# Shaping a minibinder against a TIGR03086 family protein

A phenylalanine in a loop, directly after a proline, offers its ring to a binder at one end of this site. The target is a TIGR03086 family protein from Actinomycetota, and the site continues across several helices to a stretch of strand. The binder has 66 residues and meets this surface mainly through helices 2 and 4.

Target sequence: MSTQTFEQAIASTRGVMAAITPEQLQASTPCESWDVSEVINHIIAGQGFFVAGMQGKPPAEAADYAAGDYLAAFDEATAASLAAFSAEGVLQQMVKMPFGEMPGFAVLGLATTDTFQHGWDLAKATGQDTNLAPELAAGLLAQSQQAISDSFRGPEGAPFGAQQEVDADASNADQLAGFLGRQQ

Starting binder sequence: MKKLFNFKSLGEFSESVAIAIMALINLLNQFTEDEIEEMEEDTRELVKRMYKYYKENFPEEVKLKQ

That phenylalanine is target F160, which initially touches binder A18, I19 and M22. Each variant is made from the best design so far, called the parent sequence, and compared with it. All structures and binding effects here are computed rather than measured, so they may be mistaken.

## 1. E12D+L24E

Binding-wise, the E12D+L24E variant is predicted to be severely impaired. In the parent sequence, helix 2 residue L24 rests against target P103, F105 and A106, while binder E12 only grazes target H118. The variant cannot be placed reliably on the target. A carboxylate facing that nonpolar patch is a plausible cause, although E12D may contribute. The starting design stays.

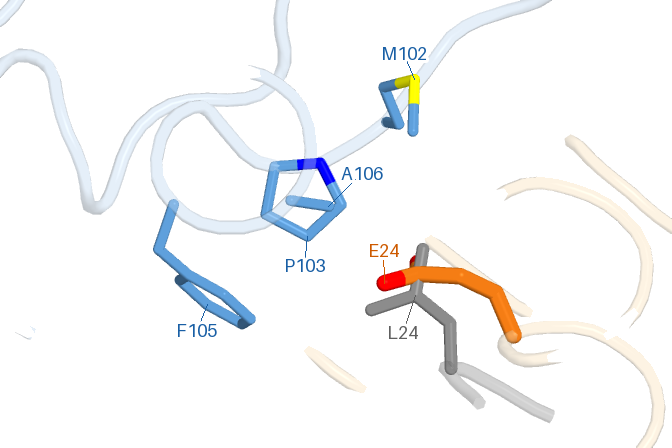
Binder L24E, with the old side chain gray, the new one orange, and target M102, P103, F105 and A106 blue. Each close-up shows one of several predicted models, with close polar atoms joined by dashes; the text counts only contacts that most of the models share.

## 2. S14G+S16F+A18L

As a result of S14G+S16F+A18L, predicted affinity increases. On helix 2, S16 hardly reaches the target, whereas F16 lies against target L110, T113, D114, Q117 and H118. Binder L18 keeps alanine's contact with target F160 and adds F152. Position 14 makes no lasting contact either way. The larger nonpolar side chains probably fill open space, but the pose also shifts, and no single substitution can be credited. All three carry forward.

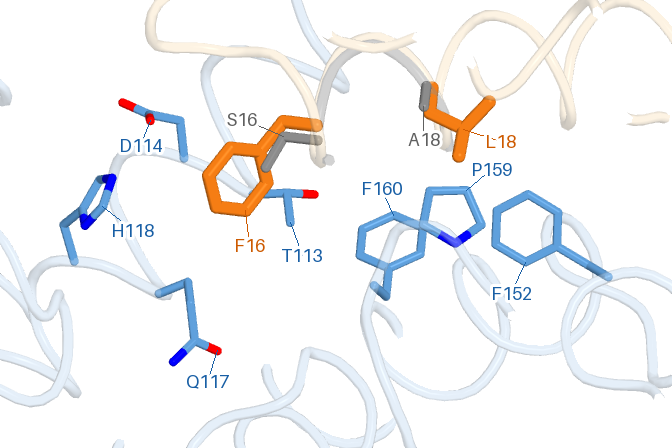
Binder S16F and A18L beside target T113, D114, Q117, H118, F152 and F160.

## 3. M1L+I19G+Y53H

For M1L+I19G+Y53H, the computed result is a large regression from the parent sequence. Glycine removes the packing of binder I19 against target S144, I148 and F160, and may also loosen helix 2. At the binder's tip, L1 loses methionine's contact with target F152. On helix 4, H53 retains the hydrogen bond to the target E101 backbone but trades target G100 for M94. The pose shifts, and the missing isoleucine is the leading suspect. Nothing is kept.

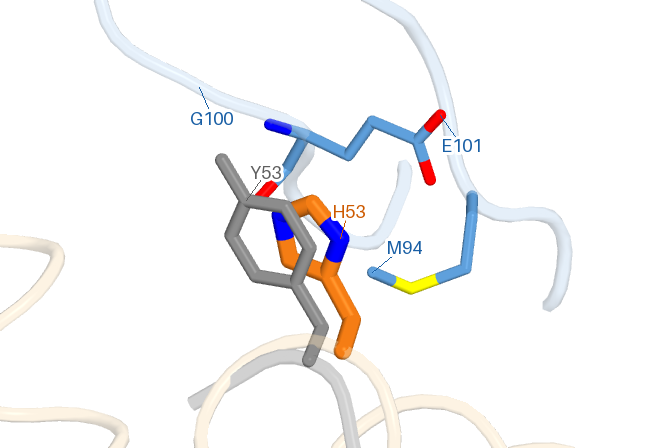
Binder Y53H beside target M94, G100 and E101.

## 4. K2A+E12L

The K2A+E12L variant is expected to lose affinity for the target. Binder E12 hydrogen-bonds to target H42 in the parent sequence; leucine's side chain cannot, and it settles against target W34 in a shifted pose. Position 2, on helix 1, has no stable contact before or after. Losing the polar interaction may explain the decline, and both substitutions are dropped.

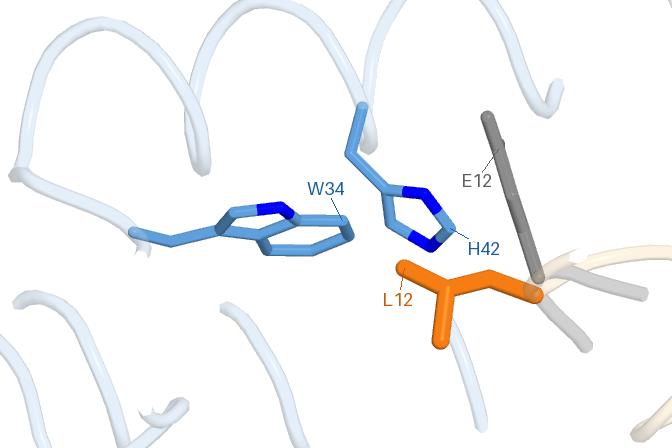
Binder E12L beside target W34 and H42.

## 5. F16N+A20I+Y53H

In modelled binding, the F16N+A20I+Y53H variant is impaired. Small, polar N16 only brushes the target surface around T113 and D114 that phenylalanine covers. Binder I20 packs more fully than alanine, against target M102, A106, G109 and L110, while binder H53 keeps its backbone hydrogen bond but leaves target G100. The loss at position 16 plausibly outweighs any gain nearby. The parent sequence stands.

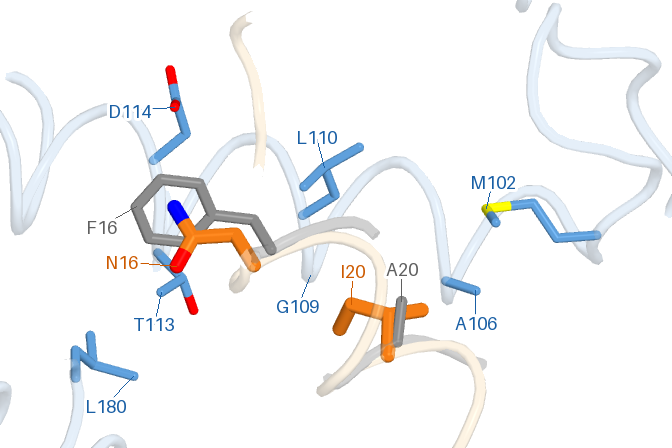
Binder F16N and A20I beside target M102, A106, L110, T113 and D114.

## 6. A23L+L24I

With A23L+L24I, computed affinity increases. Further along helix 2, A23 scarcely meets target A147, whereas L23 packs against both Q143 and A147. Binder I24 keeps target P103 and A106 and exchanges F105 for M102, which binder A20 now also engages. The pair seems to fit nonpolar side chains more closely to two separate patches, though their individual shares are unknown. Both join the parent sequence.

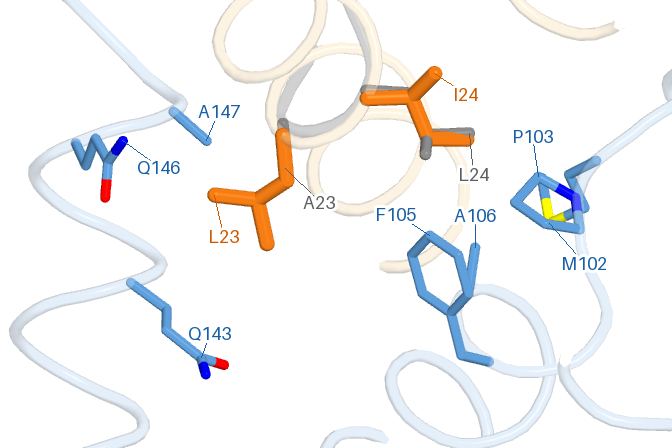
Binder A23L and L24I beside target M102, P103, F105, A106, Q143 and A147.

## 7. F5E+N26Q+Q30E

For F5E+N26Q+Q30E, the prediction is essentially no change from the parent sequence. On helix 1, E5 gives up phenylalanine's packing against target F152, A158 and P159. On helix 2, Q26 keeps the hydrogen bond to the target Q146 backbone and adds packing and another hydrogen bond to that residue, while binder E30 loses a faint touch there. Either gains offset losses or these contacts matter little. The variant is set aside.

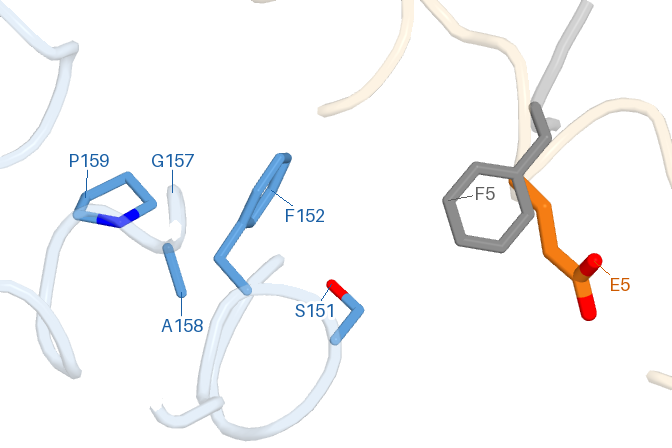
Binder F5E beside target F152, G157, A158 and P159.

## 8. M22A+E41G+M50F

The M22A+E41G+M50F variant is predicted to lose a great deal of affinity. Binder A22 still touches target A147 but, unlike methionine, falls short of F152, and helix 1 loses contacts with target F152, A158 and P159. On helix 4, F50 meets target M94 and P103 just as methionine does. Binder position 41 makes no stable contact, but glycine could weaken its helix. These possible costs cannot be separated, and none of the substitutions is retained.

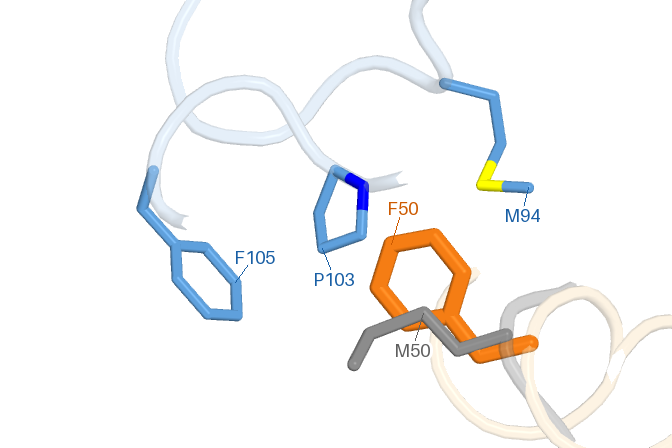
Binder M50F beside target M94, P103 and F105.

## 9. E15F+F16M

Binding-wise, the E15F+F16M variant is modelled as about unchanged. Binder F15 gives up a salt bridge to target R182 but spreads over I148, R153, F160, F179 and L180. Binder M16 keeps target T113, D114 and Q117 while losing H118. New packing may compensate for the lost charge pair, and position 16 appears not to need a ring. The parent sequence remains.

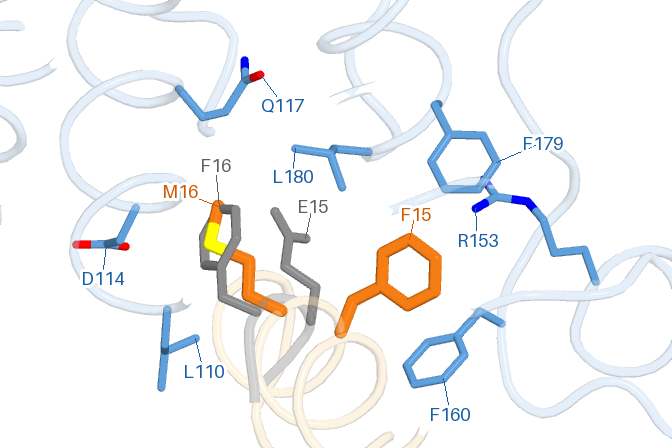
Binder E15F and F16M beside target D114, Q117, R153, F160, F179 and L180.

## 10. L18V+Y53W

After L18V+Y53W, predicted affinity roughly holds. The shorter binder V18 loses target I148 but keeps F152, P159 and F160. Binder W53 still covers target G100 and E101, without tyrosine's hydrogen bond. The helix 1 contacts lost in variant 8 disappear here too, suggesting that their loss alone does not explain that earlier decline. Neither substitution is adopted.

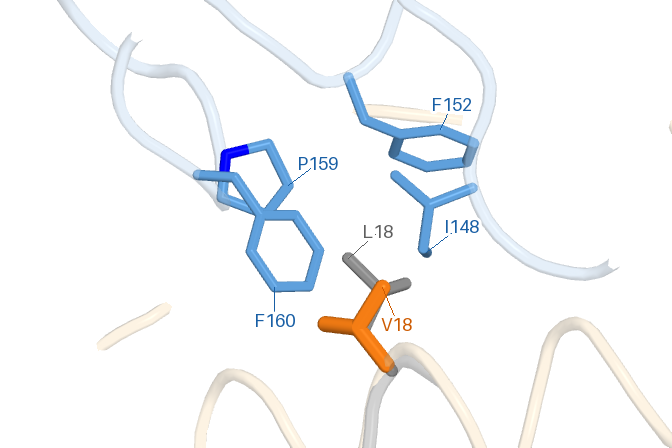
Binder L18V beside target I148, F152, P159 and F160.

## 11. F13I+V17A

For F13I+V17A, the modelled outcome is a regression from the parent sequence. On helix 2, F13 spans target H42, G46, F49, F50 and D114, whereas isoleucine reaches only F49. Binder A17 keeps target F99 but loses L110. Binder E12 also ends up near the like-charged target D121, and binder E15 loses its salt bridge. Both smaller side chains probably underfill this aromatic region, and they are discarded.

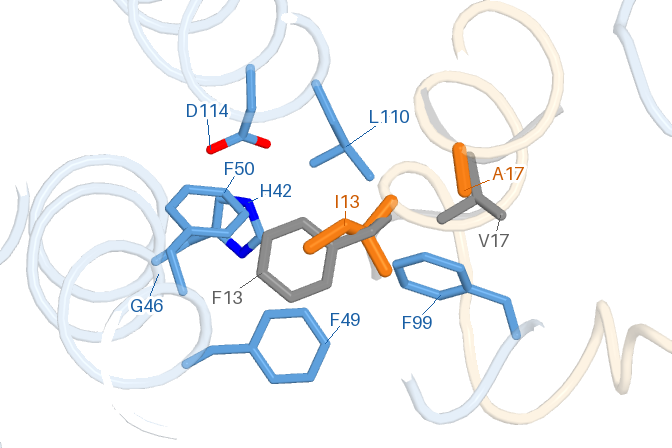
Binder F13I and V17A beside target H42, F49, F50, F99 and L110.

## 12. E15K+F16L+E41D

The E15K+F16L+E41D variant is expected to gain affinity for the target. Binder K15 stays against target F160 and replaces the salt bridge to R182 with a hydrogen bond to the L180 backbone. Binder L16 keeps target T113 and D114, trading Q117 and H118 for L180. Binder E12 now meets target E32 and pairs with R182, while binder position 41 remains out of contact. A better fit around target L180 may be responsible, though no substitution is tested alone. All three carry forward.

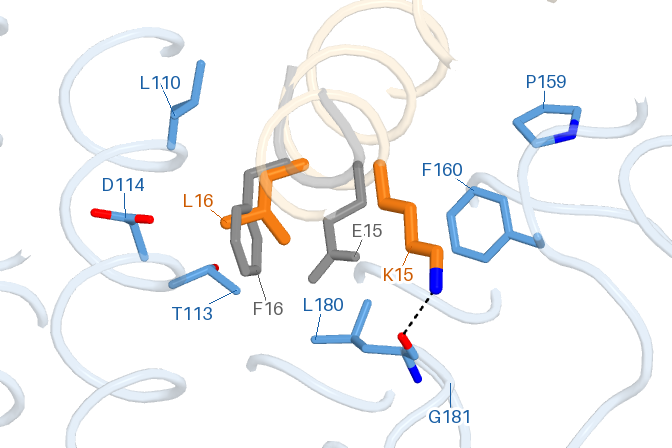
Binder E15K and F16L beside target T113, D114, F160, L180 and G181.

## 13. I19T+N26H+Y54F

In predicted binding, the I19T+N26H+Y54F variant is greatly impaired. Smaller and more polar than isoleucine, binder T19 keeps target S144 but loses A147, I148 and F160. On helix 4, F54 touches target M102 but lacks the hydroxyl to bond with the E101 backbone. Binder H26 exchanges a backbone hydrogen bond for bonds to target Q146 and D150. As in variant 3, lost packing at position 19 is a likely cause, although Y54F may share the blame. The parent sequence stays.

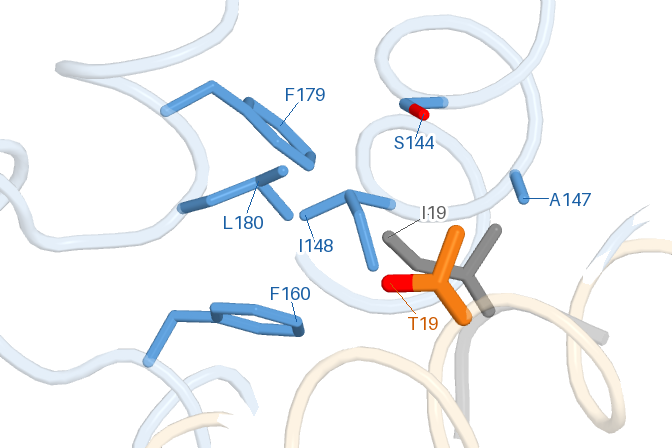
Binder I19T beside target S144, A147, I148 and F160.

## 14. E12R+A20V+I24L

As a result of E12R+A20V+I24L, modelled affinity decreases. Binder R12 puts a positive charge next to target R182, where glutamate forms a salt bridge, and loses the backbone hydrogen bond to target E32. Binder V20 adds target A106 and L110, while binder L24 swaps target M102 back for F105. Repulsion is a reasonable explanation, but crowding at position 20 or the reversal at 24 could also matter. Nothing carries forward.

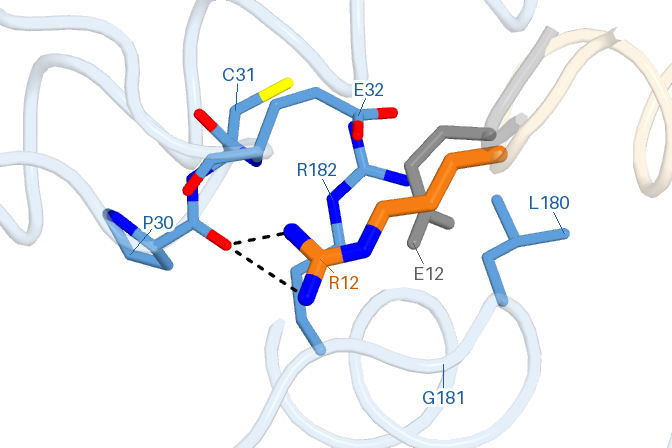
Binder E12R beside target C31, E32, G181 and R182.

## 15. L16G+I21D+Y54S

For L16G+I21D+Y54S, the prediction is a steep regression from the parent sequence. No dependable pose emerges, so only the old contacts offer clues. Glycine removes the side chain that covers target T113, D114 and L180, aspartate introduces charge where binder I21 skims target M102, and serine is probably too short to reach the target E101 backbone. Any of these could contribute, and all are dropped.

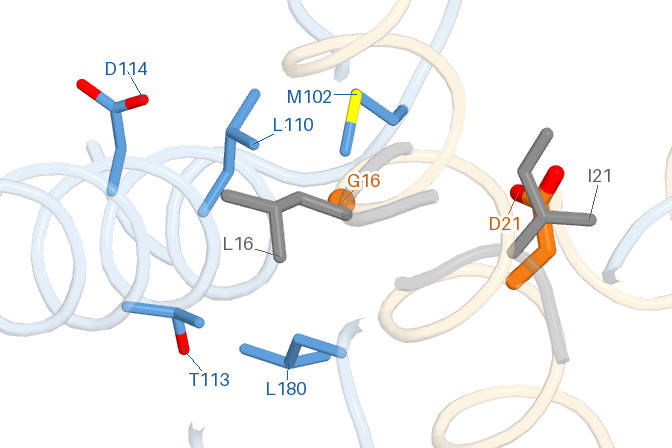
Binder L16G and I21D beside target M102, L110, T113, D114 and L180.

## The resulting design and what the target favors

The best design is variant 12, which accumulates S14G+E15K+S16L+A18L+A23L+L24I+E41D relative to the start. It is predicted to bind far better than the starting design, and its interface is modelled with confidence.

Final binder sequence: MKKLFNFKSLGEFGKLVLIAIMLIINLLNQFTEDEIEEMEDDTRELVKRMYKYYKENFPEEVKLKQ

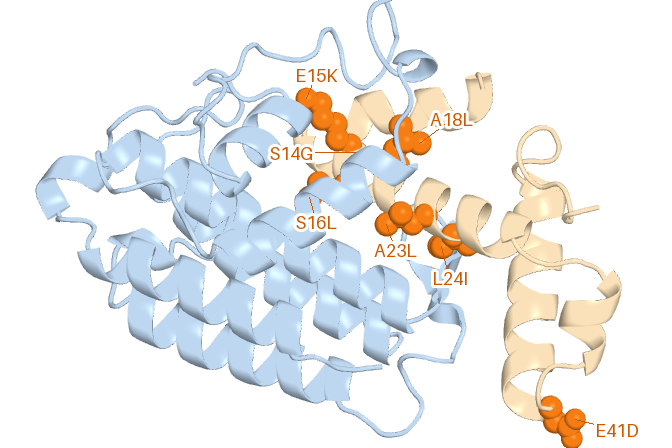
The final complex, with the target pale blue, the binder pale orange, and side chains that differ from the start as orange spheres.

The predictions favor a well-filled nonpolar surface on binder helix 2, although every lesson is inferred from grouped substitutions. Binder position 13 suits an aromatic ring against target F49 and F50, with binder V17 beside target F99. Position 16 suits a substantial nonpolar side chain, such as leucine, phenylalanine or methionine. Binder L18, I19 and M22 together cover target A147, I148, F152 and F160, with valine apparently tolerated at 18. Binder L23 and I24 extend the packing to target Q143 and to M102, P103 and A106, respectively.

Around this core, the predictions favor binder E12 near target R182, binder K15 at the target L180 backbone, and binder Y53 and Y54 along the strand at target E101. Binder positions 5, 15 and 53 appear to allow some variety. The changes to avoid are those that accompany predicted losses: small or polar residues at 16 and 19, smaller side chains at 13, 17 and 22, acids at 21 and 24, and replacement of E12 or Y54.